Side-chain replacements in an antibody Fv against a DUF6922 protein

The target was a DUF6922 domain-containing protein from Bacteroidota, possibly a single domain of it.

Target sequence: MKNKDENSKKDIQEEKLSPDISLLRSAVFWDTDINKIDWQKQKRAVIQRVFERGNDFERDVITHFYGSETINRILNEL

Starting Fv, with the heavy chain (HC) and light chain (LC) each numbered sequentially: VH: QVQLVQSGSEVKKPGASVTVSCKASGYTFTDKLMHWVRQAPGQGLEWIGWINPLNGKTNYGQKFEDRVSMTRETSISTAYMELRSLRSDDTAVYYCLTFAYIGGEWAYYWGQGTLVTVSS VL: DIQMTQSPSTLSASVGDRVTITCRASQTIQGYLAWYQQKPGKAPNILIYKASTLKNGVPARFSGGGSGTEFTLTISGLQPDDFATYYCQQSYDTRLTFGQGTKVEIK

Folding the sequences together gives this model.
């Protein structure tokens, strides 16, 4: 009934809520559960952590997720 | 497309210094670490260090810490590697490389290499 | 630093052979491993990234396997163009390290 229609429409919206976390080492986020990160509210902390402790893959994954302009702005504010 | 173009070959005497440049294009220069790697004739690949072009921070291989300086000029998207107190065993091809995700694929993109020859 | 050890150092083979090159890391690097092919006088060319993903344009006879500390590069049906030196490289850490290389020679 109503539930199946709503489930179909929801599949489209969730593509950009998080980066592909399988490409991020849990050791970079050793002090938190990576599955519980709010990627929008905590973007400054994520960017700072990844650019201080991340490998080349992780830096690139985060840069593609947030965009170069956002990365540059936030890192310059620190 | 990512492109790294290095300065030309150099011939130096022992005790001198050399600086190799690497001009980047096709990406935002400050987004990615710039690595330097060398290869002596008939030998393997040896990592020298990296520079973060955004802030100028560096990280050097232990073997090179006392002799290498890496810098950059962001206005011309160019990285520099200086190796001081050259010895004959510093004869090698020197490469810059950076990491990029292009067309759905991850790879290190390499400069064409710069031969540095150190001989008496 | 993460030490990468390749074996064998040299491998003699004939066209059509299946060859396997092994790379071992001194600690887990998960899947952060690339394989390169290098011919004399040229820069290394990437074959495989993230341990097992074949780069576009690389012939399907190349394949990568393994994870953690043990990795392999396999060439199924060796061709004349495949006689070269092969390197593994870890990028688990920003301090990159390479295997010593494996030279594949014609028998």
């Amino acid at each position: 009934m109503k539930n199946k229609d709503e489930n179909s429409k929801k599949d489209i919206q969730e593509e950009k809520l998080s980066p592909d976390i399988s490409l991020l080492r849990s050791a970079v986020f050793w002090d938190t559960d990576i599955n519980k990160i709010d990627w929008q509210k905590q973007k400054r902390a994520v960017i700072q952590r990844v650019f201080e402790r991340g490998n080349d893959f992780e830096r690139d994954v985060i840069t593609h997720f947030y965009g170069s302009e956002t990365i540059n702005r936030i890192l310059n504010e620190l | 497309q990512v492109q790294l173009v290095q300065s030309g070959s150099e011939v130096k005497k022992p005790g001198a210094s050399v600086t190799v440049s690497c001009k980047a294009s096709g990406y935002t220069f400050t987004d990615k670490l710039m690595h330097w790697v060398r290869q002596a004739p008939g030998q393997g690949l040896e990592w020298i260090g990296w520079i973060n072009p955004l802030n100028g921070k560096t990280n050097y291989g232990q073997k090179f810490e006392d002799r290498v300086s890496m810098t950059r000029e962001t206005s011309i998207s160019t990285a520099y590697m200086e190796l001081r107190s050259l010895r004959s065993d510093d004869t090698a091809v020197y490469y810059c490389l950076t990491f990029a995700y292009i067309g759905g694929e991850w790879a290190y993109y390499w400069g064409q290499g710069t031969l540095v020859t150190v001989s008496s | 630093d993460i030490q990468m050890t390749q074996s064998p150092s040299t491998l003699s083979a004939s066209v059509g052979d299946r060859v396997t090159i092994t790379c071992r890391a001194s600690q887990t690097i998960q899947g952060y491993l690339a394989w390169y092919q290098q011919k004399p006088g040229k820069a290394p060319n990437i074959l495989i990234y993230k341990a097992s993903t074949l780069k576009n344009g690389v012939p399907a006879r190349f394949s990568g396997g393994g994870s953690g500390t043990e990795f392999t590069l396999t060439i199924s049906g060796l061709q004349p163009d495949d006689f070269a030196t092969y390197y593994c490289q870890q990028s688990y850490d920003t301090r990159l390290t390479f295997g010593q290389g494996t030279k594949v020679e014609i028998k």

All structures and binding outcomes described here were computed, and none came from an experiment.

The first candidate, HC D31→S + HC W106→L, was predicted to bind far worse than the starting design, which remained the template. In CDR-H1, D31 had hydrogen-bonded to target S68 and rested against T63, whereas serine only grazed target F51. In CDR-H3, W106 had covered target L23 and F57, but leucine reached only F57. Both side chains had shrunk, and either could have caused the decline.

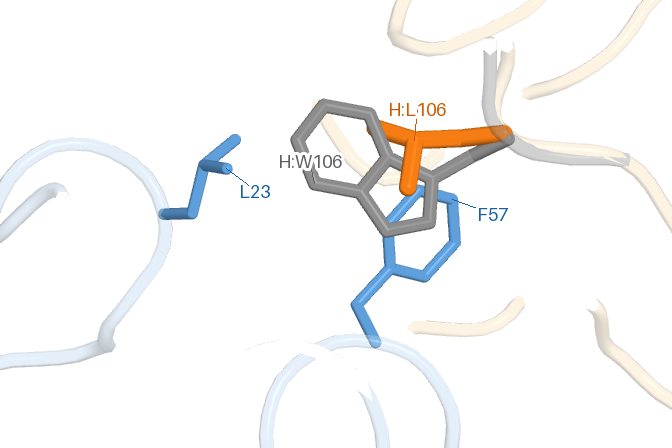
HC W106→L beside target L23 and F57, with the old binder overlaid on the new pose, the old side chain gray, the new one orange and target residues blue. Dashes in these pictures mark polar contacts in a single prediction; the text goes by what most predictions agree on, which may be fewer bonds.

HC N52→L, in CDR-H2, scored above the template. Asparagine had made marginal contact with target R59, and leucine made equally marginal contact with target F51. Elsewhere, HC T30 and D31 gained hydrogen bonds to target N72 and HC T28 met target S68, while LC Y32 lost its bond to the backbone of target L23. The benefit may therefore have come from a better-seated CDR-H1. This candidate became the template.

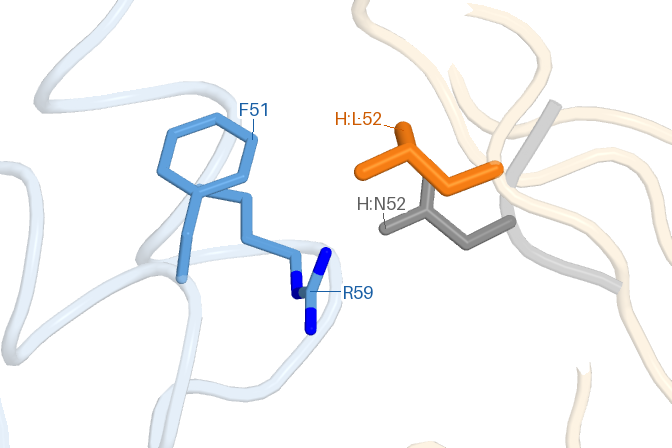
HC N52→L with target F51 and R59.

HC L33→F was predicted to be damaging and was not kept. Both side chains lay against target R59 from CDR-H1, but with phenylalanine the salt bridge from HC K32 to target D60 disappeared, as did the contact between LC T94 and target N55. The bulkier ring may have disturbed its surroundings, despite some new packing on target F51 and D60.

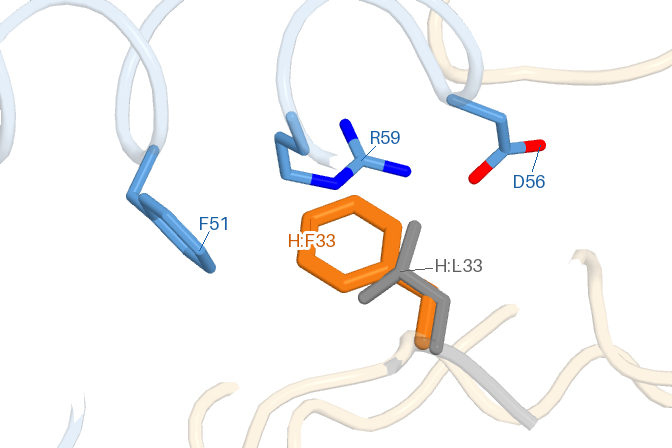
HC L33→F with target F51, D56 and R59.

LC Y32→L, in CDR-L1, also scored below the template. Tyrosine had spanned target R25 and F57, while leucine retained only F57, and LC Y92 lost its backbone hydrogen bond to R25. A weaker hold on that arginine, with nothing gained in return, was a plausible cause.

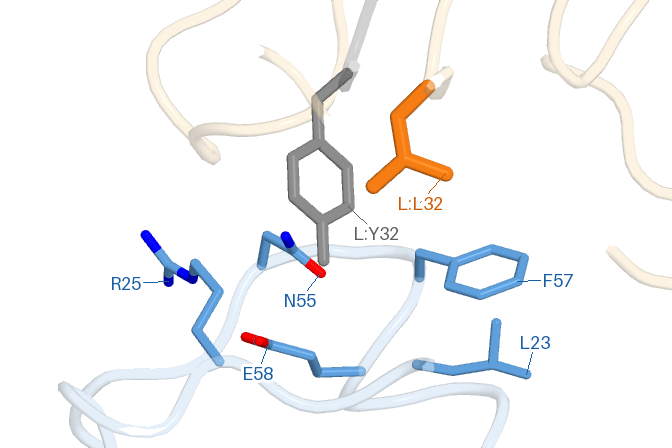
LC Y32→L with target L23, R25, N55, F57 and E58.

The pair LC K50→S + LC S91→G was predicted to bind worse. The long lysine side chain in CDR-L2 had lain against target F57, which serine scarcely reached. Position 91, in CDR-L3, stayed at the fringe of target N55 and F57. Reduced cover of F57 could explain the result, although glycine might also have loosened its loop.

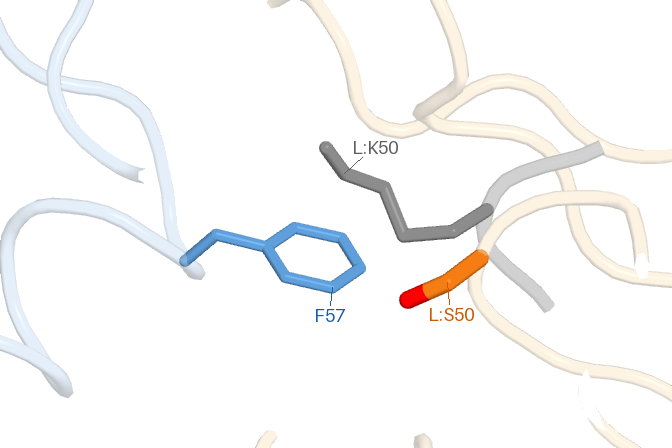
LC K50→S beside target F57.

HC Y101→H + HC Y108→W, both in CDR-H3, was predicted to be tolerated, leaving the template unchanged. Histidine sat against target H64 as tyrosine had. Tryptophan preserved the packing on target D56 but not the hydrogen bond made by Y108, suggesting that this bond was dispensable in this combination.

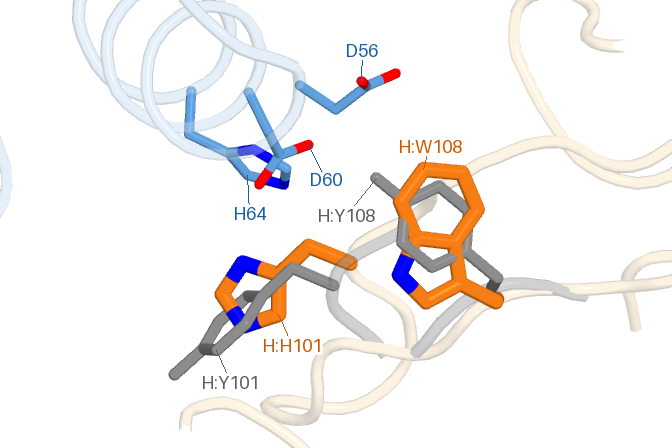
HC Y101→H + HC Y108→W with target D56, D60 and H64.

LC Y32→F + LC D93→E scored about level with the template and was not adopted. Phenylalanine kept the contacts with target R25 and F57, so the tyrosine hydroxyl appeared unnecessary. At position 93, either acid merely brushed target N55.

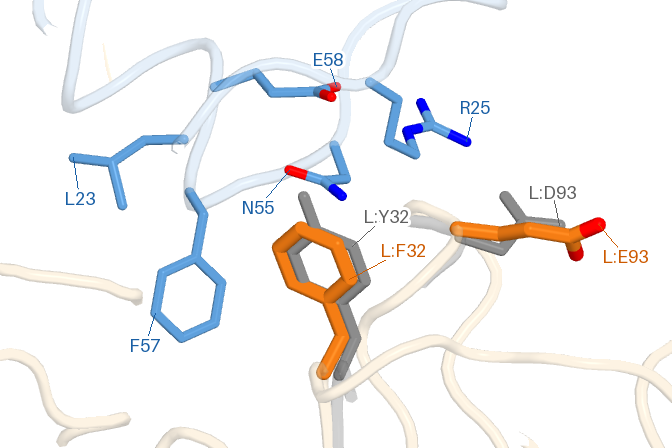
LC Y32→F + LC D93→E with target L23, R25, N55, F57 and E58.

With HC L33→Y + HC F99→L, predicted binding fell sharply. Tyrosine stayed against target R59 and added hydrogen bonds to it and to the backbone of target F51. However, F99 in CDR-H3 had spanned target D56, F57 and D60, and leucine no longer reached D60. HC L54 also lost target N72 and N76. The new bonds evidently did not compensate, though neither replacement could be blamed individually.

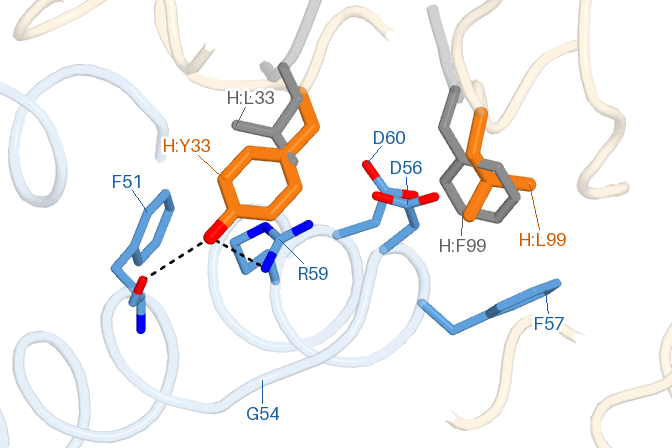
HC L33→Y + HC F99→L with target F51, G54, D56, F57, R59 and D60.

HC H35→Y + LC S91→N scored below the template. Tyrosine kept the hydrogen bond from CDR-H1 to target D56 and added packing there, while asparagine moved against target F57. Yet HC K32 and F99 both lost target D60, and LC T94 lost target N55. The larger side chains may have made their own contacts at their neighbors' expense.

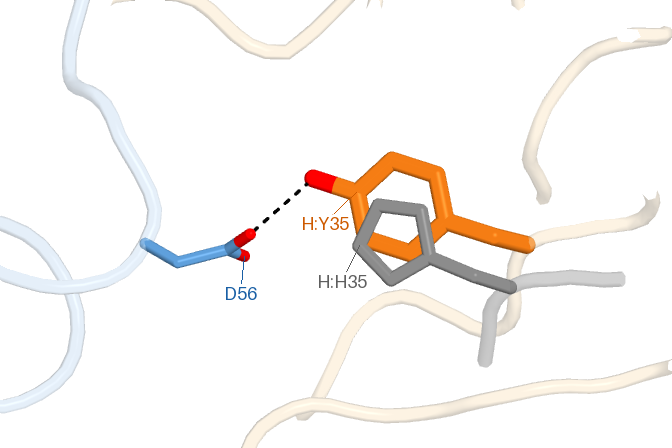
HC H35→Y beside target D56.

LC S91→T + LC Y92→R was predicted to be severely damaging. In CDR-L3, Y92 had packed against target R25 and bonded through its backbone to R25 and N55. Arginine kept only the N55 bond and brought a positive charge close to R25. Repulsion was a likely contributor, although threonine, which only skimmed target N55, was not tested alone.

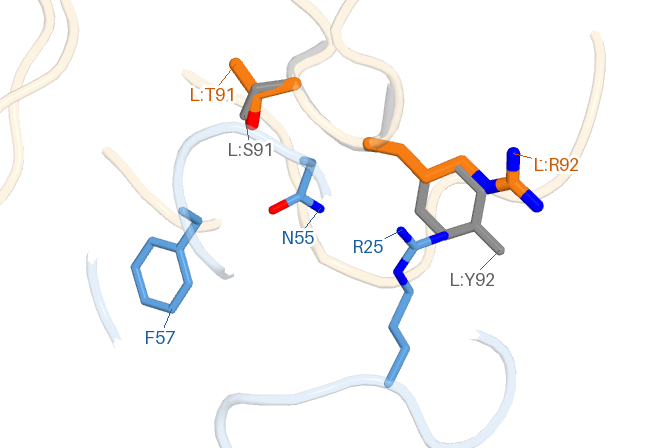
LC S91→T + LC Y92→R with target R25, N55 and F57.

HC L54→I + HC Y101→R was predicted to bind better. In CDR-H2, isoleucine retained target L75 and N76 but gave up N72, against which HC D31 now packed. Arginine preserved the contact with target H64 and added packing and a salt bridge to target D60, which HC K32 relinquished. Its long, positive side chain seemed well suited to spanning these helical residues, but the gain belonged to the pair, and both entered the template.

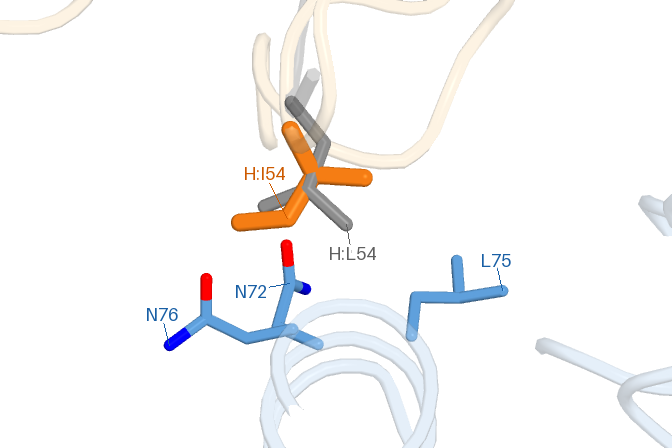
HC L54→I with target N72, L75 and N76.

HC L33→F + LC T94→D was predicted to be advantageous. Phenylalanine again replaced leucine against target R59. In CDR-L3, threonine had been only loosely associated with target G54, N55 and R59, whereas aspartate formed a salt bridge with R59, despite lying near the like-charged target D56. Since F33 alone had scored poorly, the salt bridge was the likelier source of improvement, although the template had changed in between. Both replacements were carried forward.

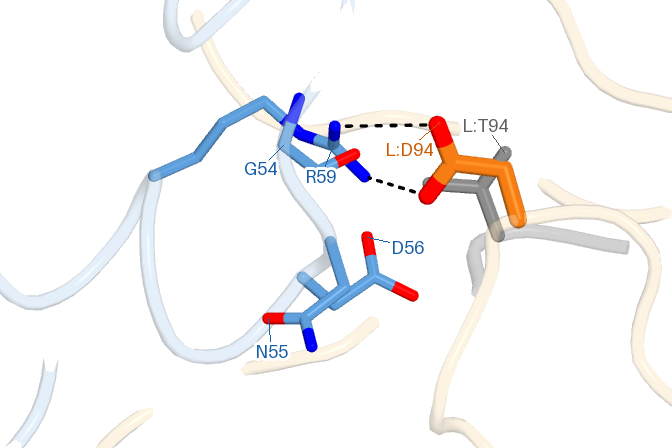
LC T94→D with target G54, N55, D56 and R59.

HC L52→R + LC S91→T scored below this new template. Arginine lay on target F51 as leucine now did, and threonine made closer contact with target F57. HC D31, however, lost its packing on target I71 and N72, and HC R101 its packing on target D60. A shifted heavy chain may have been responsible, even though the HC K32 salt bridge returned.

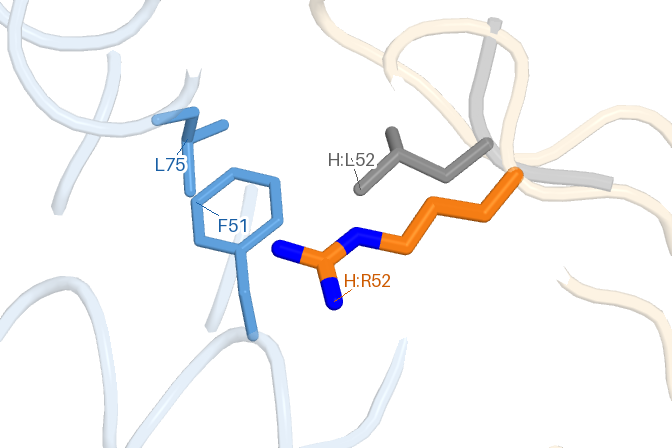
HC L52→R with target F51 and L75.

HC H35→S + LC Y32→F was predicted to bind much worse. Histidine had hydrogen-bonded to target D56, but the short serine made no lasting contact with the target. Phenylalanine still covered target R25 and F57 and had been tolerated in an earlier pair, which pointed to the loss of H35 as the probable cause.

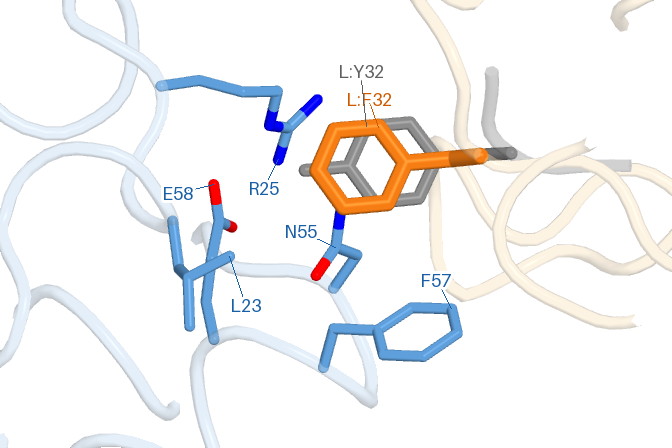
LC Y32→F with target L23, R25, N55, F57 and E58.

LC Y32→T + LC Y92→Q made little predicted difference, and the template stood. Threonine kept target F57 and glutamine kept the backbone bond to target N55, but both positions let go of target R25. LC Q30 packed against R25 instead and HC W106 against target D60, perhaps in compensation. Aromatic rings were thus not indispensable here, though the contacts did not fully explain why this pair fared better than LC Y32→L.

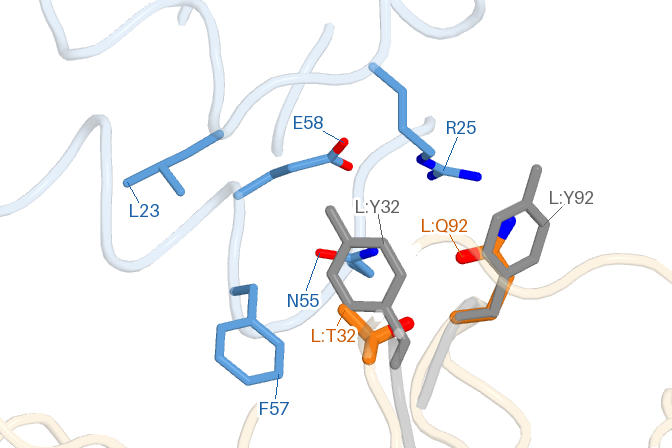
LC Y32→T + LC Y92→Q with target L23, R25, N55, F57 and E58.

HC L52→S + LC Y32→L was predicted to bind worse and was set aside. Serine lost the contact with target F51, leucine again held target F57 without R25, and HC D31 slipped away from target I71 and N72. Because LC Y32→L had been unfavorable alone, the cost of serine remained uncertain.

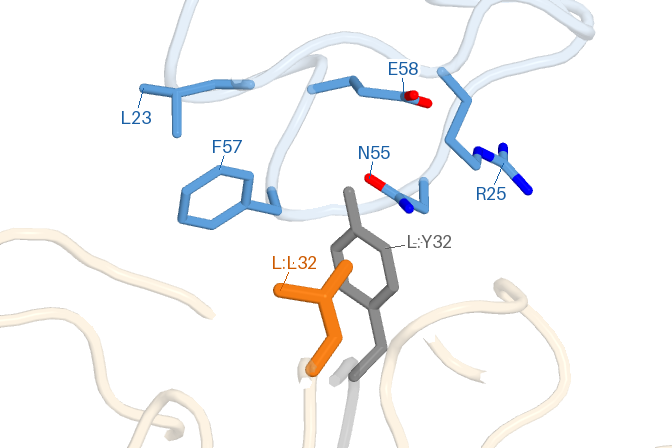
LC Y32→L with target L23, R25, N55, F57 and E58.

The best design overall was therefore the template carrying HC L33→F + HC N52→L + HC L54→I + HC Y101→R + LC T94→D. It scored far above the starting design, and its interface was predicted with confidence.

Final Fv: VH: QVQLVQSGSEVKKPGASVTVSCKASGYTFTDKFMHWVRQAPGQGLEWIGWILPINGKTNYGQKFEDRVSMTRETSISTAYMELRSLRSDDTAVYYCLTFARIGGEWAYYWGQGTLVTVSS VL: DIQMTQSPSTLSASVGDRVTITCRASQTIQGYLAWYQQKPGKAPNILIYKASTLKNGVPARFSGGGSGTEFTLTISGLQPDDFATYYCQQSYDDRLTFGQGTKVEIK

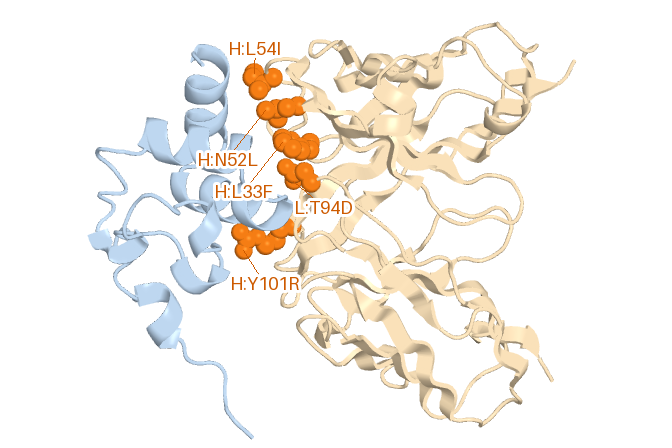
The final complex, with the target pale blue, the binder pale orange and side chains that differ from the start shown as orange spheres.

For this target, the predictions favored complementary charges on the helix bearing D56, F57, R59 and D60: an acid at LC 94 for R59, an arginine at HC 101 for D60, and a histidine at HC 35 to hydrogen-bond with D56. The best design surrounded target F57 with the large side chains of HC F99, HC W106, LC Y32 and LC K50, and placed rings at HC 33 and 108 against target R59 and D56. Further out, it used aliphatic residues at HC 52 for target F51 and HC 54 for target L75, with polar HC T30 and D31 bonding to target N72, and D31 also to S68.

The predictions argued against a positive charge at LC 92 beside target R25, leucine at LC 32, and shortening HC 35, 99 or 106 or LC 50, although most of this evidence came from paired replacements. Added bulk at HC 33 or 35 was disfavored in the candidates where it displaced contacts with target D60, so each new contact had to be weighed against those lost around it.